# A nanobody against the surface loops of a rubredoxin

This site on the rubredoxin from Dubosiella newyorkensis posed a mixed chemical problem: its loops placed small nonpolar side chains beside exposed backbone and a carboxylate. A binder had to cover the nonpolar surface while offering partners to the polar groups it shielded from water.

Target sequence: MEAFDTAVQLEPKTDVWVCTVCGWMYDPKLGLPAKGIEPGTSFEDLPYDFVCPLCHAPKSDFVMKVEVNPDDGGESITNA

Starting nanobody: QVQLQESGGGLVQAGGSLRLSCAASGRISSNWRMGWFRQAPGKEREFVAAVYSTRPEPYNADSVKGRFTISRDNAKNTVSLQMNSLKPEDTAVYYCAAVDLYYYYSGAYQYWGQGTQVTVSS

Structure prediction before any mutation:
């Protein structure tokens, strides 16, 4: 009997996501309460039909905002 | 390197129309997104409209939906913005923006034009 093979090891995701079309940012810490999305909801857990509140772009047009490490060689991602 | 050239701005009375154009020159792939942003004096730059080269549906800010129509000409790597029913609050500098999605995995706009002034008088 295998007691632990089903565990999900993903950490709760708090990364900010940016609409690449218009630059609007989804911050999981804030959620989007006016649309019934509670604070603490990760971008990945948003409904499949979620759209940017400013331009109505779908989830597939968002990218995770990744901070550039202060060391050289890090990849840079712009806020747009 | 990509350069963006806006044209078509000017002075128009409220209720009037203008058509802006933006052409990308230089080496851009067939997979791009281009759009329009605007900035009024004393305000933050705001999104107006955008379109992908690879799909037909446009994206519009709610404030211009139904009045502005973005269109594209992929053969010329050009987007246009047809602006109808113009209001004084549409007065701003309009900037063309573009990203070459073949090379920029983040999708952020990498190229910006110098802007074209649109002034709507009451």
């Amino acid at each position: 009997m295998e007691a632990f093979d089903t565990a999900v090891q993903l950490e709760p995701k708090t990364d900010v996501w940016v609409c690449t079309v218009c630059g609007w940012m989804y911050d999981p810490k804030l959620g989007l309460p006016a649309k019934g999305i509670e604070p603490g909801t990760s971008f990945e857990d948003l409904p499949y039909d979620f759209v940017c509140p400013l331009c109505h772009a779908p989830k597939s047009d968002f990218v995770m905002k990744v901070e550039v490490n202060p060391d050289d060689g890090g990849e840079s991602i712009t806020n747009a | 390197q990509v350069q963006l050239q806006e044209s078509g701005g000017g002075l128009v009375q409220a209720g009037g129309s203008l058509r802006l154009s933006c052409a990308a020159s230089g080496r851009i792939s067939s997979n791009w997104r281009m759009g329009w942003f605007r900035q009024a004096p004393g305000k933050e730059r705001e999104f107006v409209a955008a379109v992908y080269s690879t799909r037909p549906e446009p994206y519009n800010a709610d404030s211009v939906k139904g009045r502005f129509t973005i269109s594209r000409d992929n053969a010329k790597n050009t987007v246009s913005l047809q602006m109808n029913s113009l209001k004084p609050e549409d007065t701003a500098v309009y900037y063309c923006a573009a990203v070459d999605l073949y090379y920029y995995y983040s999708g952020a706009y990498q190229y910006w034009g110098q802007g074209t002034q649109v002034t709507v008088s009451s």

Every structure and binding outcome described here was computed, not measured. Numbering is sequential along each chain and follows no antibody scheme.

In the starting model, the binder's Arg33 (CDR1), Phe47 (framework), Tyr52 and Tyr59 (CDR2) and Tyr109 (CDR3) surrounded target Val21. A script made each set of replacements on the best design so far, the incumbent.

## Design 1

Binder Tyr52 was changed to Met and Tyr109 to Phe. Both tyrosines had touched target Val21, with Tyr109 hydrogen-bonding to its backbone and Tyr52 to target Asp61. In the predictions, the pair seemed to diminish affinity greatly. No reliable pose emerged. Losing the hydroxyls may have mattered, but neither replacement could be blamed alone.

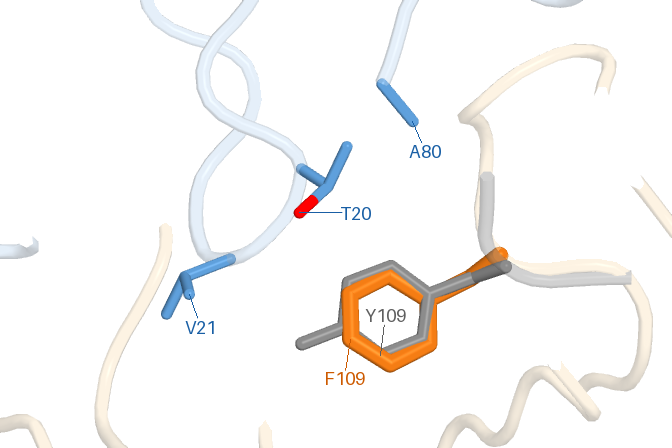
Tyr109 to Phe, overlaid on the earlier pose, with the old side chain gray, the new one orange, and target Thr20, Val21 and Ala80 blue. The close-ups each come from a single predicted structure, whose polar contacts are dashed; the description keeps to bonds found in a majority of the models.

## Design 2

Binder Arg55 became Asn and Tyr59 became Glu. Arg55 had formed a salt bridge with target Asp61, while Tyr59 had hydrogen-bonded to it and covered target Val21, Ala57 and Pro58. Versus the incumbent, this variant was predicted to be much the weaker binder. It could not be placed with confidence. Removing a positive charge and adding a negative one near a carboxylate plausibly turned attraction into repulsion.

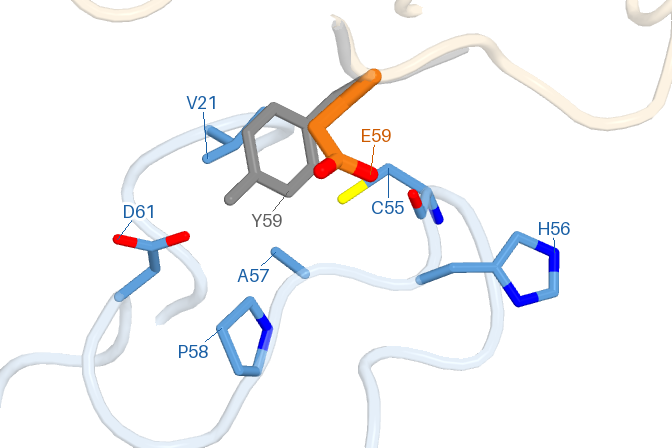
Tyr59 to Glu, overlaid on the earlier pose, with target Val21, Ala57, Pro58 and Asp61.

## Design 3

The replacement of binder Tyr59 to Ile altered only the side chain lying against target Val21, Ala57, Pro58 and Asp61. With Ile installed, the nanobody was modelled as an inferior binder. Its pose was uncertain. Nonpolar character was apparently not enough, perhaps because a short, branched chain cannot cover the same surface as a flat ring.

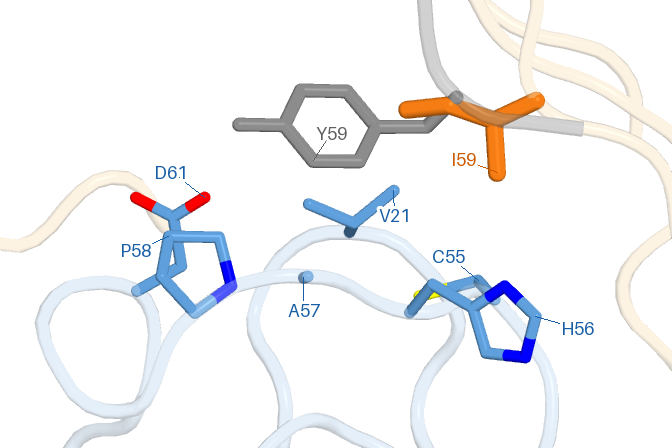
Tyr59 to Ile beside target Val21, Ala57, Pro58 and Asp61.

## Design 4

Tyr59 to Lys and Tyr109 to Ile replaced two binder rings that had rested on target Val21. If both replacements were made, the calculations indicated, binding would be severely compromised. No dependable complex was found. The combined loss of aromatic packing was a likely cause.

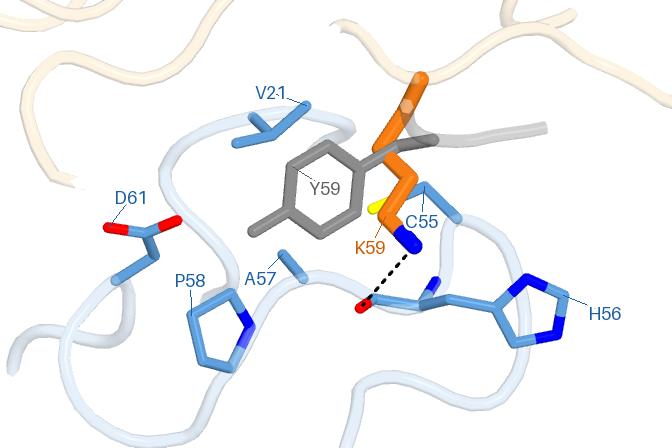
Tyr59 to Lys with target Val21, Ala57, Pro58 and Asp61.

## Design 5

Binder Ser106, in CDR3, was changed to Arg. The serine had only grazed target Thr20, Val63 and Thr78. The replacement was expected to improve binding, and this design became the incumbent. Arg106 lay against target Val63 and hydrogen-bonded to the backbone of target Ser60. Reach probably helped, since arginine offers a long stem for packing and hydrogen-bond donors at its tip.

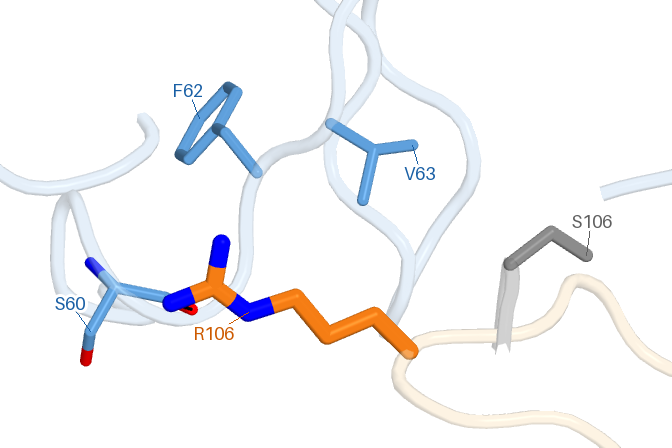
Ser106 to Arg, the old binder overlaid on the new pose, with target Ser60, Phe62 and Val63.

## Design 6

Binder Tyr52 became Lys and Tyr59 became Ile. In the new incumbent, Tyr52 had contacted target Val21 and Asp61, while Tyr59 had covered target Val21, His56, Ala57 and Pro58, no longer hydrogen-bonding to Asp61. The pair seemed to diminish predicted affinity sharply. The pose was unresolved. Lysine could in principle pair with Asp61, but that apparently did not make up for two missing rings.

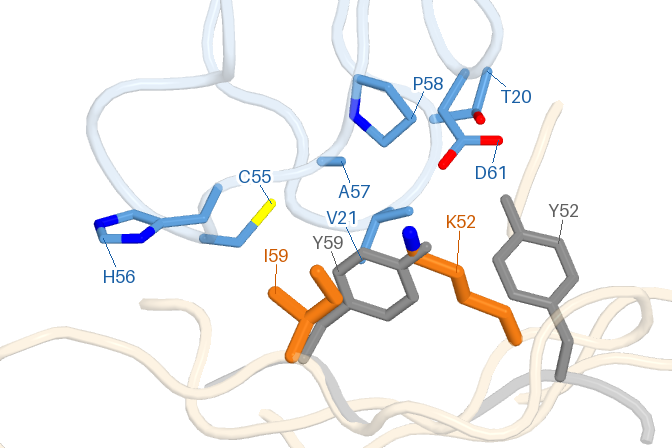
Tyr59 to Ile and Tyr52 to Lys, overlaid on the earlier pose, with target Val21, His56, Ala57 and Asp61.

## Design 7

Binder Arg106, which had touched target Val63 and hydrogen-bonded to the target's Ser60 backbone, was changed to Gln. Versus the incumbent, the Gln variant was computed to be the weaker binder. Gln106 kept the Val63 contact but lost the hydrogen bond, suggesting that the longer, charged arginine better suited the backbone here.

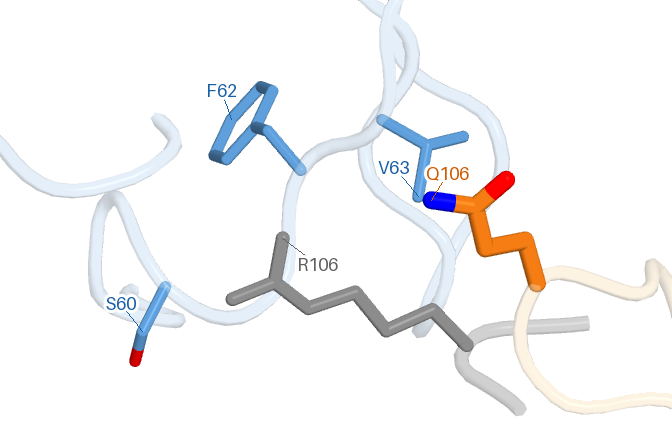
Arg106 to Gln beside target Ser60, Phe62 and Val63.

## Design 8

Tyr52 to Arg and Tyr59 to Gly replaced the binder rings that had spanned target Val21, Asp61 and the stretch from His56 to Pro58. With both installed, the nanobody was predicted to be a far inferior binder. No trustworthy pose resulted. Glycine offers no side chain and can loosen the backbone, although its effect could not be separated from the arginine's.

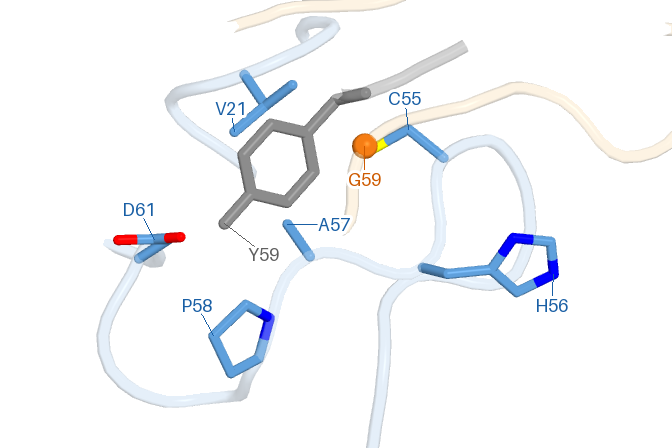
Tyr59 to Gly with target Val21, His56, Ala57 and Pro58.

## Design 9

Binder Tyr52 and Tyr109 both became Lys. They had hydrogen-bonded to target Asp61 and the target's Val21 backbone, respectively; both had leaned on Val21, and Tyr109 also on target Ala80. If these replacements were made, modelled binding would be badly compromised. The binder found no convincing position. Flexible, charged chains were probably poor neighbors for the valine, since burying a charge is costly.

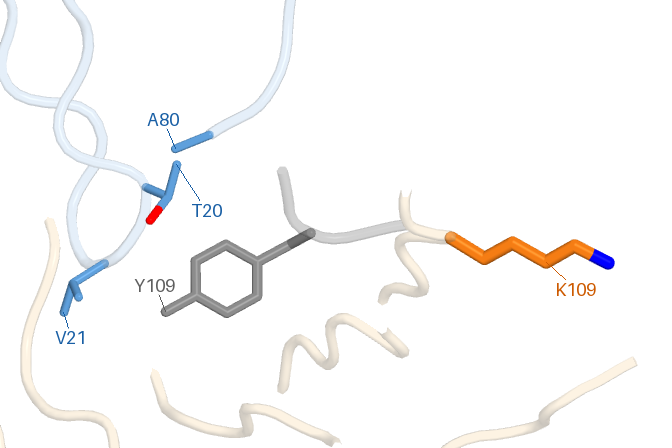
Tyr109 to Lys, overlaid on the earlier pose, with target Thr20, Val21 and Ala80.

## Design 10

Binder Tyr52 alone was changed to Glu. It had packed against target Val21 and hydrogen-bonded to target Asp61. The replacement was expected to weaken binding greatly. Glu52 placed its negative charge close to Asp61, and binder Arg106 lost its hydrogen bond to the target's Ser60 backbone. Repulsion, added to the loss of the ring, probably disturbed the interface beyond the replaced residue.

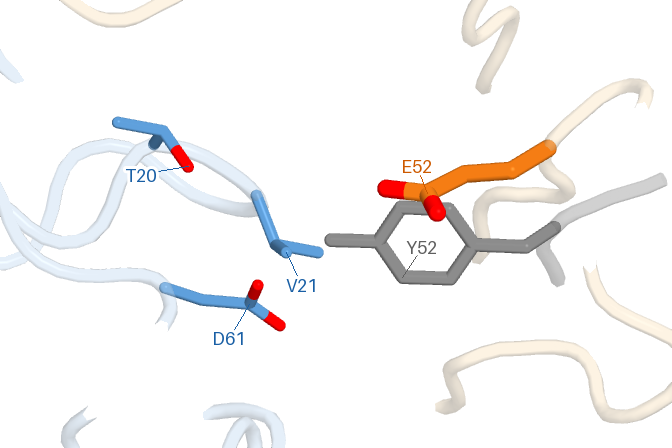
Tyr52 to Glu beside target Thr20, Val21 and Asp61.

## Design 11

Binder Ala108, in CDR3, became Leu. The alanine had merely brushed target Asn79 and Ala80. Leucine seemed to enhance computed affinity, and this design, carrying Arg106 and Leu108, became the incumbent. Leu108 settled against target Thr20, Val63 and Glu75. The larger nonpolar side chain likely buried surface that a methyl group could not reach.

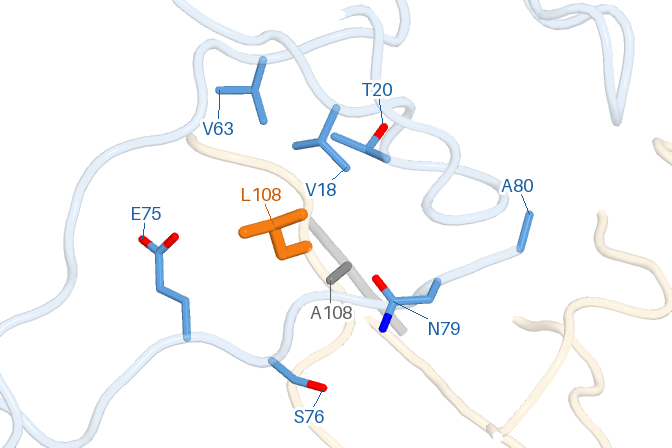
Ala108 to Leu with target Thr20, Val63, Glu75, Asn79 and Ala80.

## Design 12

The binder's own Pro58, a CDR2 residue with no persistent target contact, was changed to Thr. Versus the incumbent, the variant was predicted to be about an equally good binder, and it was not carried forward. Thr58 made no lasting contact either, and the loop apparently did not depend on proline's rigidity.

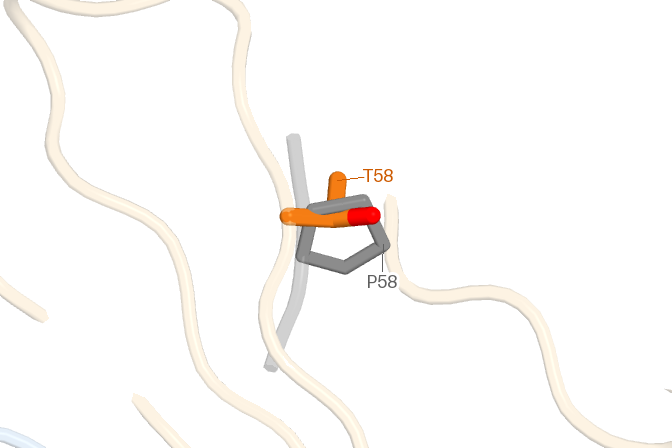
Binder Pro58 to Thr, with no target residue near enough to draw.

## Design 13

Binder Tyr104 became Thr and Arg106 returned to Ser. Tyr104 had made no stable contact, whereas Arg106 by now touched target Val63, hydrogen-bonded to the target's Met64 backbone and formed a salt bridge with target Glu75. With both installed, the nanobody was modelled as a roughly equivalent binder, and the incumbent stayed.

Thr104 did not engage the target, and Ser106 only skimmed target Thr20 and Val63. The contacts did not explain why losing arginine cost so little. Binder Leu108 may have made it less necessary, or Thr104 may have compensated.

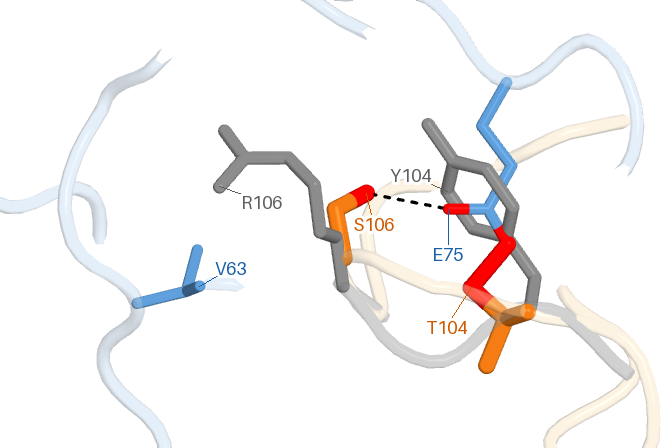
Arg106 to Ser and Tyr104 to Thr, the old binder overlaid on the new pose, with target Val63 and Glu75.

## Design 14

Binder Tyr104 was changed to His and Tyr109 to Trp. Only Tyr109 had consistently engaged the target, through Val21 and its backbone. If both replacements were made, binding would be compromised, according to the prediction. His104 formed no lasting contact. Trp109 kept the Val21 interactions and added a hydrogen bond to the target's Thr20 backbone, but binder Arg33 lost one to Thr20. The bulkier ring may have gained its bond at a neighbor's expense, though it was never tested alone.

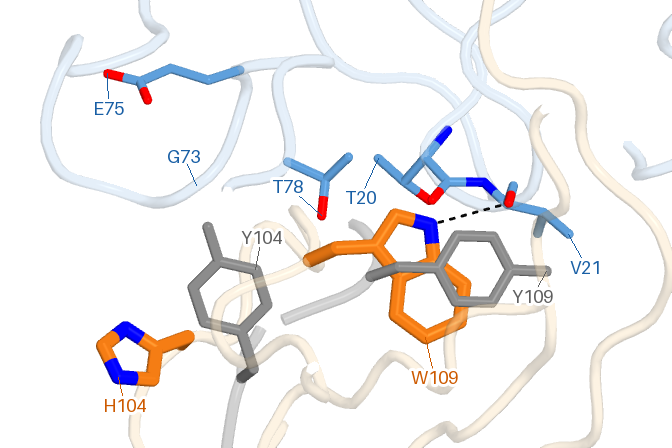
Tyr109 to Trp and Tyr104 to His with target Thr20, Val21, Gly73, Glu75 and Thr78.

## Design 15

Binder Tyr59 became Phe and Tyr102 became Asp. Tyr59 had lain against target Val21, His56 and Ala57, while Tyr102, in CDR3, had no regular target partner. The pair was expected to improve binding, and both replacements entered the incumbent.

Phe59 still covered Val21 and Ala57, Asp102 made no sustained contact, and binder Arg106 gained packing against target Val66. The hydroxyl at position 59, no longer bonded to the target, was apparently dispensable. The gain could have come from removing it, from an indirect effect of Asp102 on CDR3, or from both.

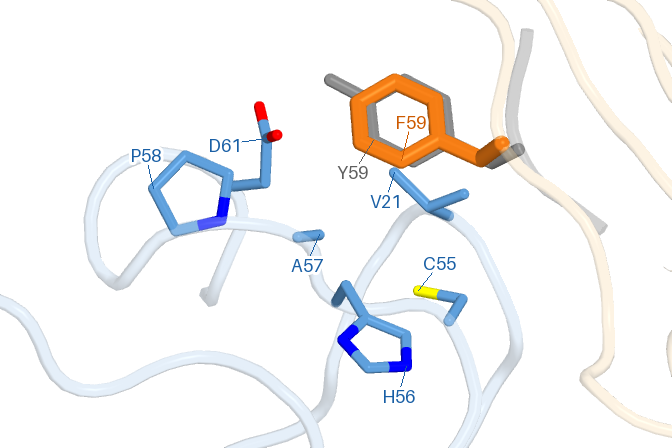
Tyr59 to Phe beside target Val21, His56 and Ala57.

## Design 16

Binder Tyr52 and Phe59 were both changed to Ser. Together they had covered target Val21, Ala57 and Asp61. The replacements seemed to diminish modelled affinity drastically. Ser52 had no stable contact, Ser59 scarcely reached target Val21 and Cys55, and binder Arg106 lost target Val66. The serines were probably too short to fill the space left by the rings.

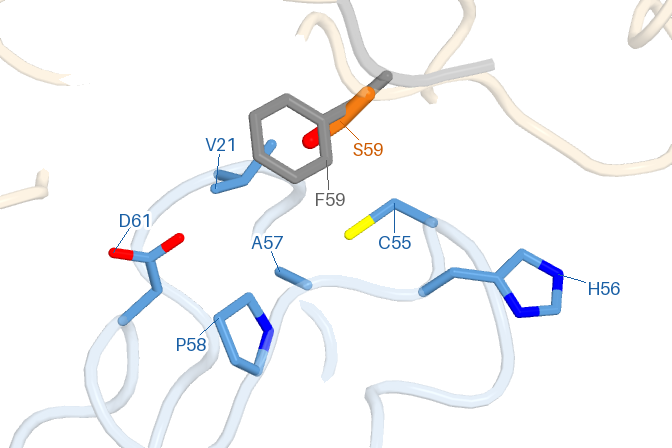
Phe59 to Ser with target Val21, Cys55 and Ala57.

## Design 17

Binder Arg33 became Asn. The arginine had packed against target Thr20 and Val21 and hydrogen-bonded to both the backbone and side chain of Thr20. Versus the incumbent, the variant was predicted to be by far the weaker binder. No pose could be assigned reliably. Asparagine can donate hydrogen bonds, but it likely lacked the reach to reproduce this network.

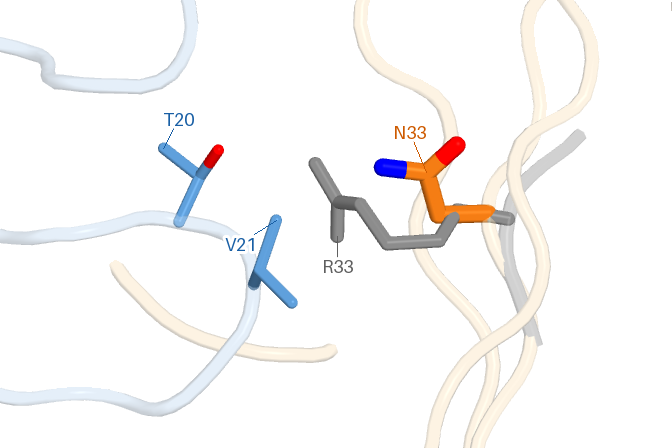
Arg33 to Asn, overlaid on the earlier pose, with target Thr20 and Val21.

## What the predictions favored

The best overall was design 15, which carried Tyr59 to Phe, Tyr102 to Asp, Ser106 to Arg and Ala108 to Leu. It was predicted to bind far better than the starting nanobody, with a confidently modelled interface.

Final sequence: QVQLQESGGGLVQAGGSLRLSCAASGRISSNWRMGWFRQAPGKEREFVAAVYSTRPEPFNADSVKGRFTISRDNAKNTVSLQMNSLKPEDTAVYYCAAVDLDYYYRGLYQYWGQGTQVTVSS

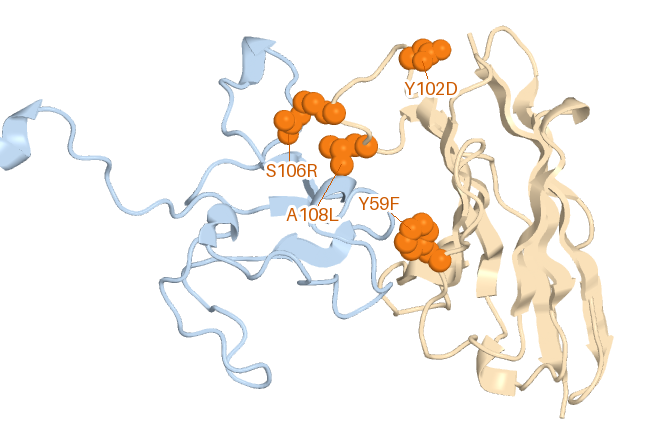
The whole final complex, with the target pale blue, the binder pale orange, and side chains differing from the start as orange spheres.

The predictions favored an aromatic enclosure around target Val21, edged with polar partners. On the binder, that meant Tyr52 reaching target Asp61, Tyr109 bonding to the Val21 backbone, and a ring at position 59 that needed no hydroxyl. The long Arg33 held target Thr20. In the final model, binder Phe37 and Phe47 also covered target Cys22, binder Arg55 paired with target Asp61, and binder Asp62 bonded to target His56, though none of these was tested alone.

Near target Val63, the predictions favored a larger nonpolar side chain, Leu, at binder position 108. Arg at 106 also helped, although its advantage was less clear once Leu108 was present.

They disfavored negative charge beside target Asp61, shortening binder Arg33, and exchanging the central rings for small, branched or charged side chains. Enlarging binder Tyr109 to Trp also looked unhelpful, though that evidence, like much of the evidence on the rings, came from paired replacements.